Minibinder design against a Streptomyces TetR/AcrR family protein

The target is a TetR/AcrR family transcriptional regulator C-terminal domain-containing protein from Streptomyces.

Target sequence: MRYCGRLLQLLLWSSSLRTLRMGIAEAERVPEIASGYHEAVFEAPTARISAYVSQTWGMTPEEARDTAQAIVGRTVHPELVQALLGTRKPIAEHPDKTALATDVDLNRIAASVRQLLPGKPTHS

Starting binder: PSEETRRLMEAIFAVFDLVIDLYFKGEDEGEEEAESEDEEELNRRQLRAAMDLLDRLLDDYDEDRREEAR

The two are predicted to dock like this:
Amino acid sequence: MRYCGRLLQLLLWSSSLRTLRMGIAEAERVPEIASGYHEAVFEAPTARISAYVSQTWGMTPEEARDTAQAIVGRTVHPELVQALLGTRKPIAEHPDKTALATDVDLNRIAASVRQLLPGKPTHS
Amino acid sequence: PSEETRRLMEAIFAVFDLVIDLYFKGEDEGEEEAESEDEEELNRRQLRAAMDLLDRLLDDYDEDRREEAR
């Protein structure tokens, strides 16, 4: 959970947003520029979460990957899109790796993750 | 984009990758293995320096885009 919060905090940092906007603006002219951002910010977290979910809930690799992609998506949405469009203020300060900004809503992220995880412990 | 702008974009993404690595250091190591206070302090200084560098490179990129739009 704290990993997802730290991910969102980094993405809401003003310089992260400026970097993403640059990649989007240049994607047609220089497509290789944006692919590195996507890998570091989305693909690597997805793989990390996929491994954790697979081990903890015993999912198949395919189920774990699909679940991890959904978790990453719900972690960043809607805050990332709002910040990219300028309808949400970015975090201007360098992100603090030991404390989350108050703009990061861990309760929303946790609720979304709880809905995405299969098989709450069931007792017959 | 010009050669100067292209090199600047490549530098920005390279520094951004470094920021990612420094920001999530320790998370990949997972287990609460003992990190010395000296290692944590070095990581914070490196992270701050990388973030400062990224800010400067992005400012340069914005200036180059403005000049190309003239």

All structures and changes in binding here are computed predictions, not lab measurements.

Round 1. In terms of predicted binding, P1I/F16Q/F24P is a step backward from the running best, the starting binder. In the binder's first helix, F16 packs against target S16, T19, Y37 and V41, whereas glutamine hydrogen-bonds to the first two and loses the others. P24 gives up target R6, L7 and L10, I1 only grazes target R29 and V30, and the pose shifts. Lost hydrophobic packing and a helix-straining proline are plausible causes.

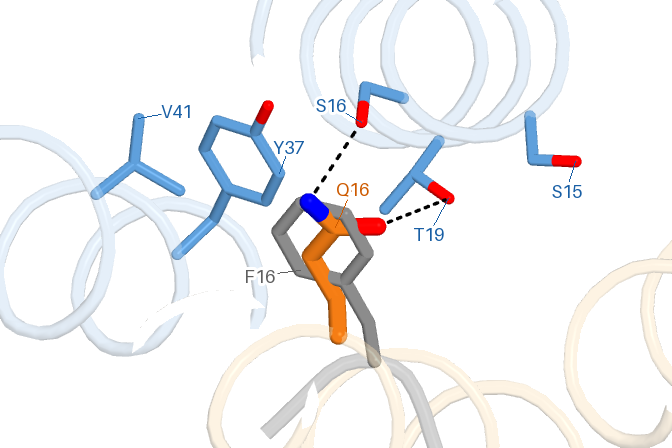
F16Q near target S16, T19, Y37 and V41, with the old side chain gray, the new one orange and target residues blue. These views use one predicted model apiece and draw its polar contacts as dashes; the description keeps to bonds found in a majority of the models.

Round 2. The I12F/Y61H variant is predicted to bind far more weakly than the running best. I12 and Y61, on different binder helices, both rest on target M22, and Y61 hydrogen-bonds to target E26. The variant has no reliable placement, so crowding by phenylalanine and histidine's shorter reach are only guesses.

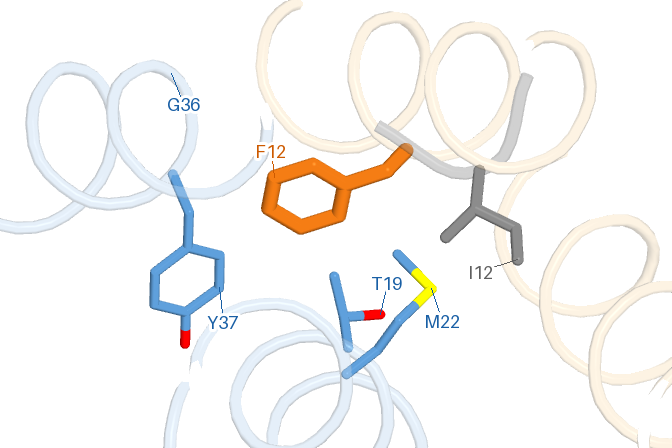
I12F, laid onto the earlier pose, near target T19, M22, G36 and Y37.

Round 3. If D17E/Y23F is introduced, binding is expected to stay about the same. Without its hydroxyl, binder residue 23 loses a hydrogen bond to the backbone of target R6 but still packs on target R6, L10 and P95, suggesting that the ring matters more. E17, like D17, hardly reaches the target.

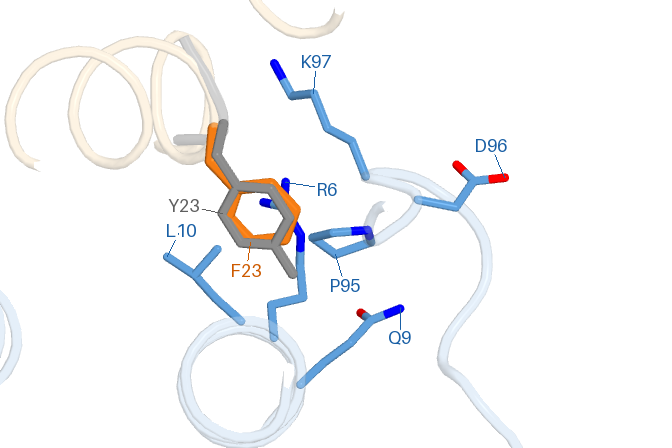
Y23F near target R6, L10, P95 and K97.

Round 4. In modelled binding, K25Y/R48Y is neither a gain nor a loss relative to the running best. The binder's new Y48 packs on target H94, which arginine only brushes, while Y25 stays marginal to target K97. The extra aromatic contact brings no evident benefit.

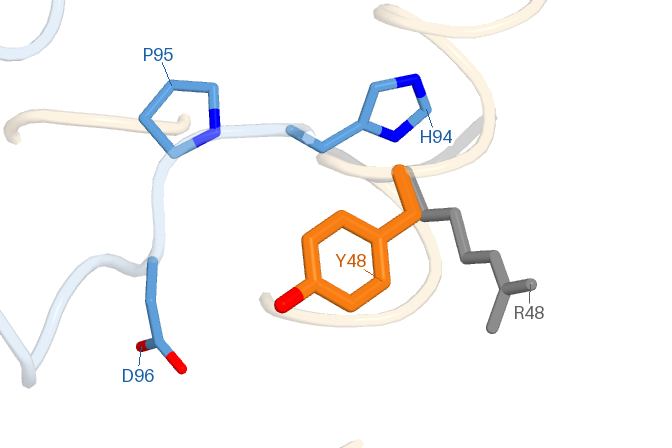
Binder R48Y near target H94, P95 and D96.

Round 5. Against the running best, V19A/M51V/D55S is predicted to bind far more weakly. In the binder's second helix, M51 packs on target W13, H94 and P95, and D55 hydrogen-bonds to target S15 and H94. V19 lightly touches target L10 and W13. Shortening all three may strip this patch of support, though no dependable pose emerges to show how.

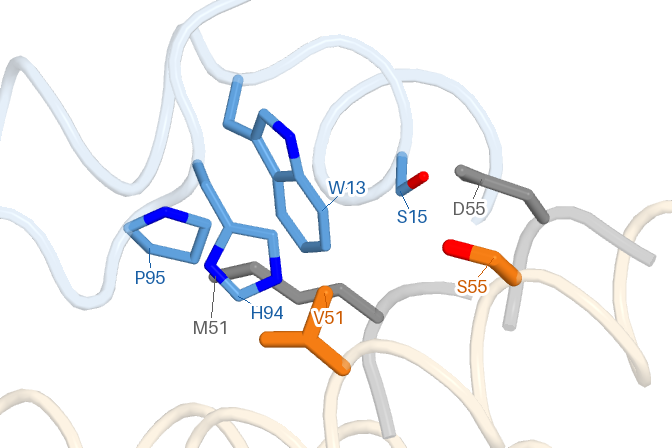
M51V/D55S near target W13, S15, H94 and P95.

Round 6. With D28E/R48S, predicted binding stays about level. Either acid at binder loop position 28 forms a salt bridge with target R48, so length seems unimportant there. The binder's own residue 48 only skims target H94, as arginine or serine.

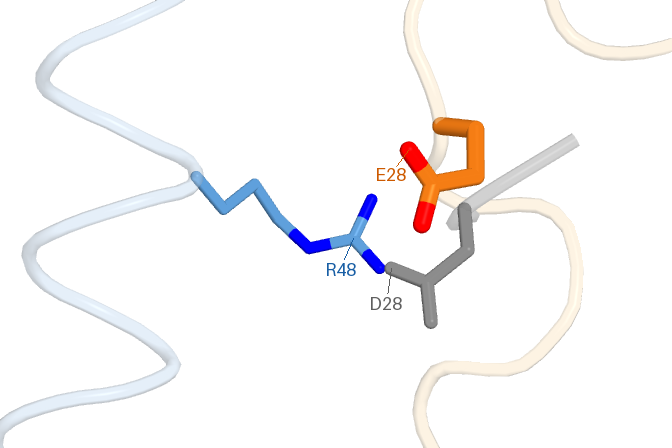
D28E beside target R48.

Round 7. For computed binding, E27Q/E32N is no advance on the running best and no setback. Binder E27 forms salt bridges with target R6 and R48, while neutral Q27 hydrogen-bonds to R6 and still packs on target Y3. The charge looks dispensable. Binder residue 32 has no lasting target contact in either form.

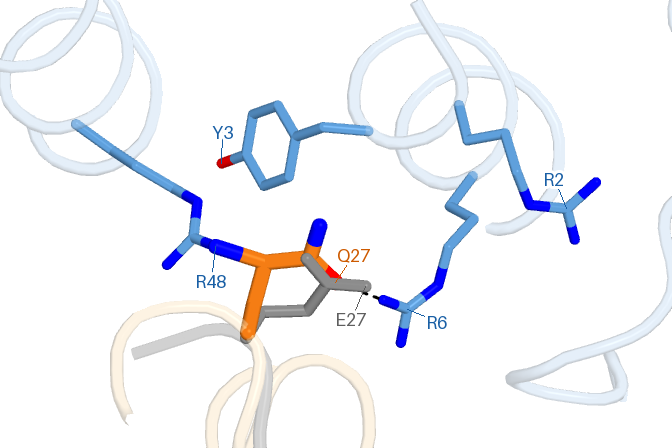
E27Q near target R2, Y3, R6 and R48.

Round 8. The E10W/K25T/E27A variant and the running best are predicted to bind about equally. Binder W10 packs on target E32 and I33, where glutamate scarcely reaches, and T25 makes a backbone hydrogen bond to target K97. A27 loses all of E27's steady contacts, so gains and losses may cancel.

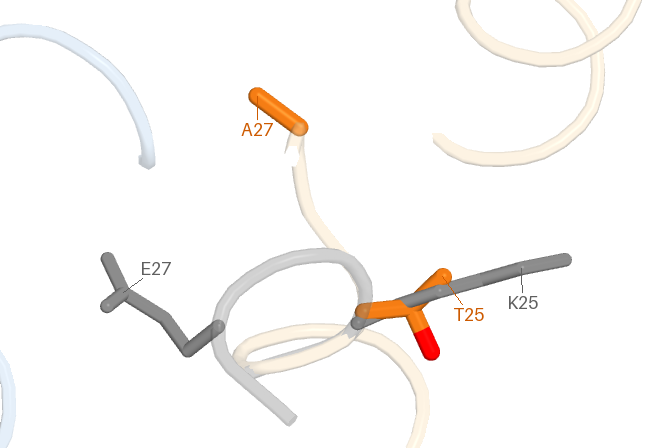
E27A/K25T, with the old binder laid onto the new pose and no target residue close enough to draw.

Round 9. Introducing F13H/E27D is expected to leave binding about where it is. Binder F13 packs on target T19, M22, I33 and Y37, while histidine sits on G36 and Y37, so a smaller, more polar ring seems tolerated. The shorter D27 keeps the salt bridge to target R6 but not to target R48.

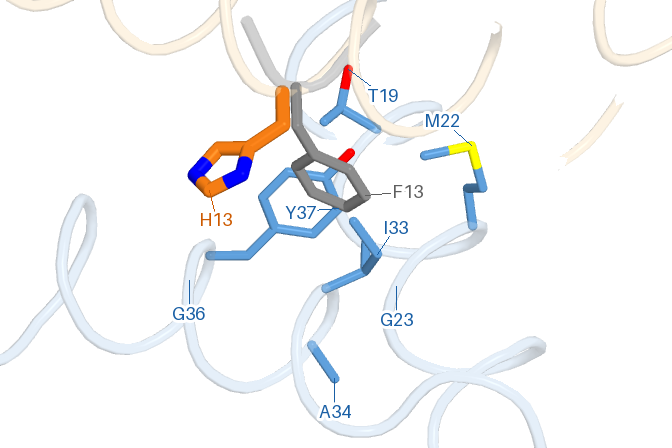
F13H near target T19, M22, I33, G36 and Y37.

Round 10. In predicted binding, P1F/F13L/L58F falls behind the running best. Binder F1 keeps proline's partners, and L13 packs on target I33, G36 and Y37. F58 adds target T19 to leucine's S15 and R18, but its backbone hydrogen bond to R18 disappears, as does binder D59's salt bridge to that arginine. The larger ring may disturb this spot.

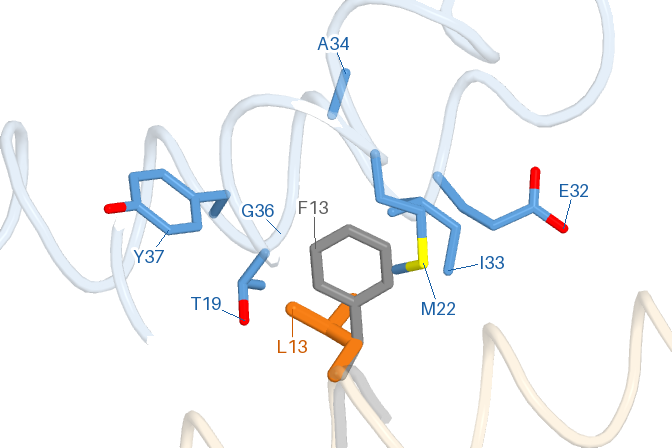
F13L near target T19, M22, I33, G36 and Y37.

Round 11. Set beside the running best, Y23W/D52V is modelled to bind about the same. Binder W23 retains the hydrogen bonds to target R6 and spreads onto target Q9, D96 and K97, while V52 packs on target H94. There appears to be room for a larger ring, but no reward.

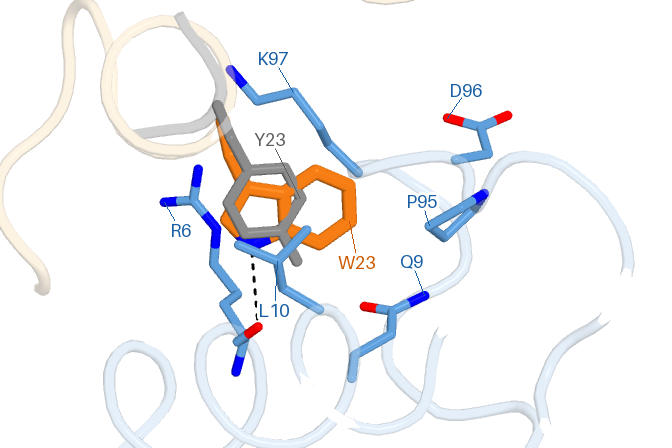
Y23W near target R6, Q9, L10, P95, D96 and K97.

Round 12. If M9L/F24S/E32Y goes into the binder, predicted binding changes little. L9 keeps methionine's contacts with target M22, E26 and I33 and adds V30, while Y32 stays off the interface. S24 abandons F24's packing on target Y3, R6, L7 and L10, so that ring is either dispensable or compensated for.

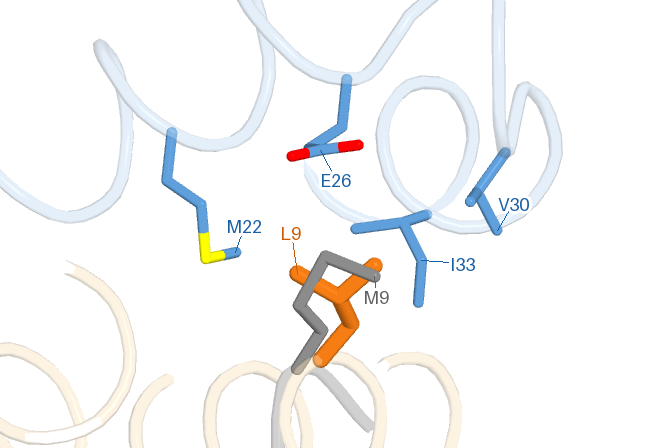
M9L near target M22, E26, V30 and I33.

Round 13. In expected binding, D17E/E27V neither gains nor loses on the running best. Binder V27 trades glutamate's salt bridges for packing on target R6, again suggesting that the charge is optional. E17 merely grazes target A40.

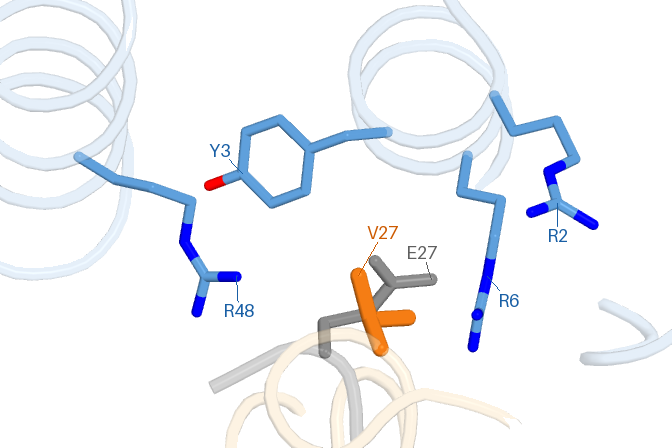
E27V near target R2, Y3, R6 and R48.

Round 14. The F13Y/K25E/L58N variant is predicted to bind more weakly than the running best. The pose shifts, leaving binder Y13 on target A40, away from I33 and Y37, and E25 lightly against target R48. N58 gains hydrogen bonds to target T19 and the S15 backbone, which perhaps do not repay the lost nonpolar packing.

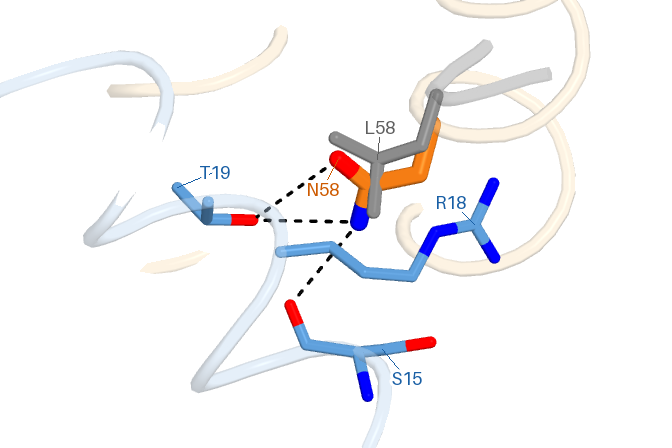
L58N near target S15, R18 and T19.

Round 15. With D17M/D21A, binding is predicted to improve. Binder D17 hardly touches target G36 and A40, whereas methionine packs on A40, and a nonpolar chain plausibly suits these small residues better than an acid. A21, like D21, makes no steady contact, but may stabilize the helix. Neither is tested alone, and both carry forward into the new running best.

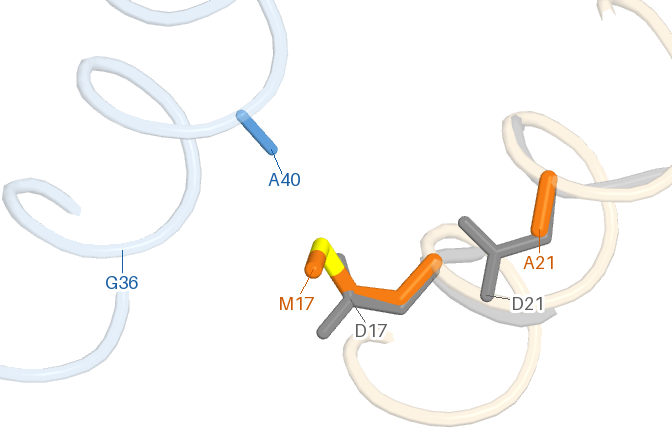
D17M/D21A near target G36 and A40.

Round 16. In predicted binding, F24D/L58W is a large step backward from the running best. Binder D24 exchanges phenylalanine's packing for a salt bridge with target R48. W58 leaves target S15 for T19 and M22 and loses the backbone hydrogen bond to target R18. Since serine at 24 is tolerated in round 12, the new charge or the bulky tryptophan is a likelier cause than losing the ring alone.

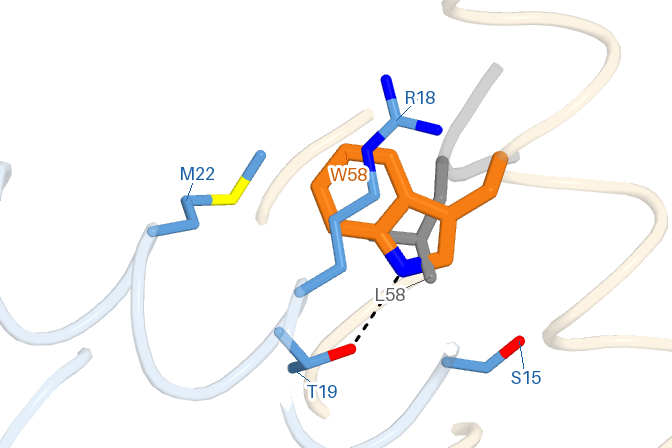
L58W near target S15, R18, T19 and M22.

Round 17. Compared with the running best, M17A/L22Y/L58I is modelled to bind more weakly. Binder A17 no longer reaches target A40, and Y22, like leucine, only brushes target K97. I58 still packs on target S15 and R18 but lacks the backbone hydrogen bond. Either loss could contribute.

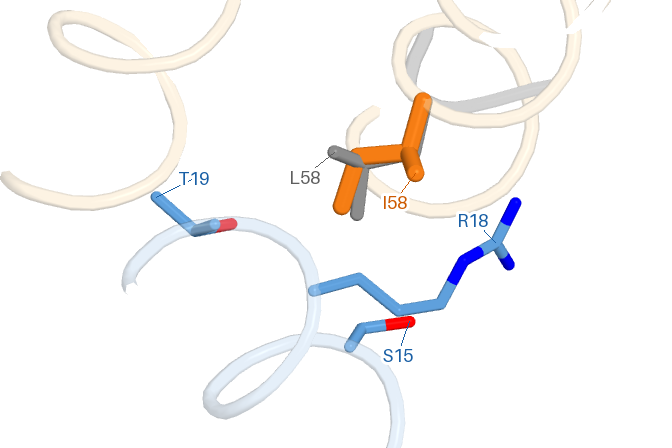
L58I near target S15, R18 and T19.

Round 18. If M9I/E10Y/E27D is introduced, binding is expected to improve. Binder Y10 packs on target V30, E32 and I33 and hydrogen-bonds to E32, replacing a barely engaged acid with a ring that suits both nonpolar and charged neighbors. I9 stays on target M22 and E26 and trades V30 for I33. D27 pairs with target R6 and K97 instead of R6 and R48. Y10 is a plausible contributor, but is not isolated, and all three mutations carry forward.

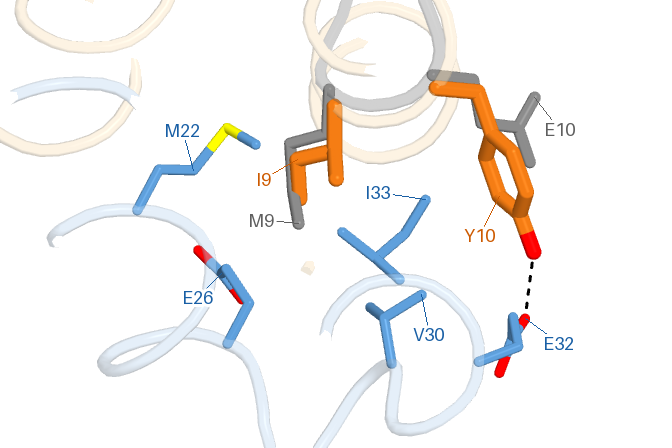
M9I/E10Y near target M22, E26, V30, E32 and I33.

Round 19. In predicted binding, P1M/D60A is an improvement over the running best. At the binder's tip, proline now touches only target R29, while flexible methionine also reaches V30. Residue 60 has no steady target contact before or after, so any effect of alanine is presumably indirect. Both mutations are kept.

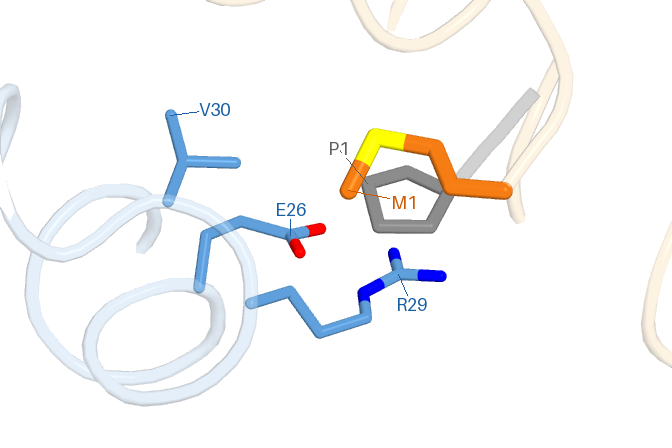
P1M near target E26, R29 and V30.

The best design overall carries P1M/M9I/E10Y/D17M/D21A/E27D/D60A. It has a confidently modelled interface and is predicted to bind far better than the starting binder.

Final binder: MSEETRRLIYAIFAVFMLVIALYFKGDDEGEEEAESEDEEELNRRQLRAAMDLLDRLLDAYDEDRREEAR

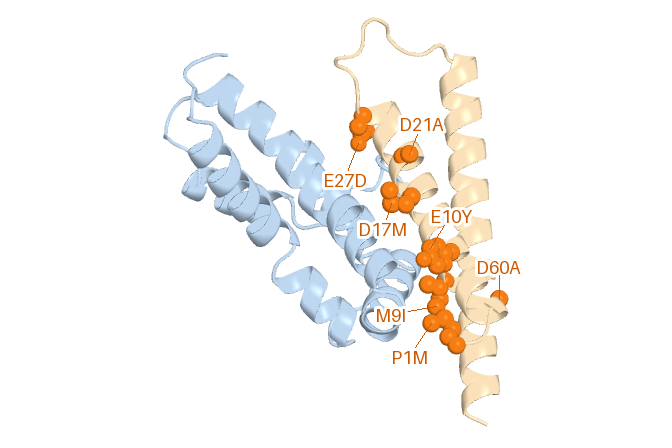
The final complex, with the target pale blue, the binder pale orange and side chains that differ from the start as orange spheres.

The predictions favor a largely nonpolar face on the binder's first helix: I9 and I12 on target M22, rings at 13 and 16 against target Y37, and an aromatic at 23 by target R6, L10 and P95. They also favor extending that face with M1 on target R29 and V30, Y10 on target E32 and I33, and M17 on target A40. Alanines at the noncontacting positions 21 and 60 accompany the gains.

On the second helix, the predictions favor keeping M51 and L54 on target W13, D55 hydrogen-bonded to target S15, Y61 on target M22 and E26, and L58 with the acids D59 and D62 at target R18. Binder positions 25, 27, 32 and 48 appear permissive.

Because mutations come in groups, the cautions are inferences. Every variant replacing L58 is predicted to bind worse, as are those with glutamine at 16, proline or aspartate at 24, or leucine or tyrosine at 13. The predictions especially disfavor I12F/Y61H, F24D/L58W and shortening V19, M51 and D55 together.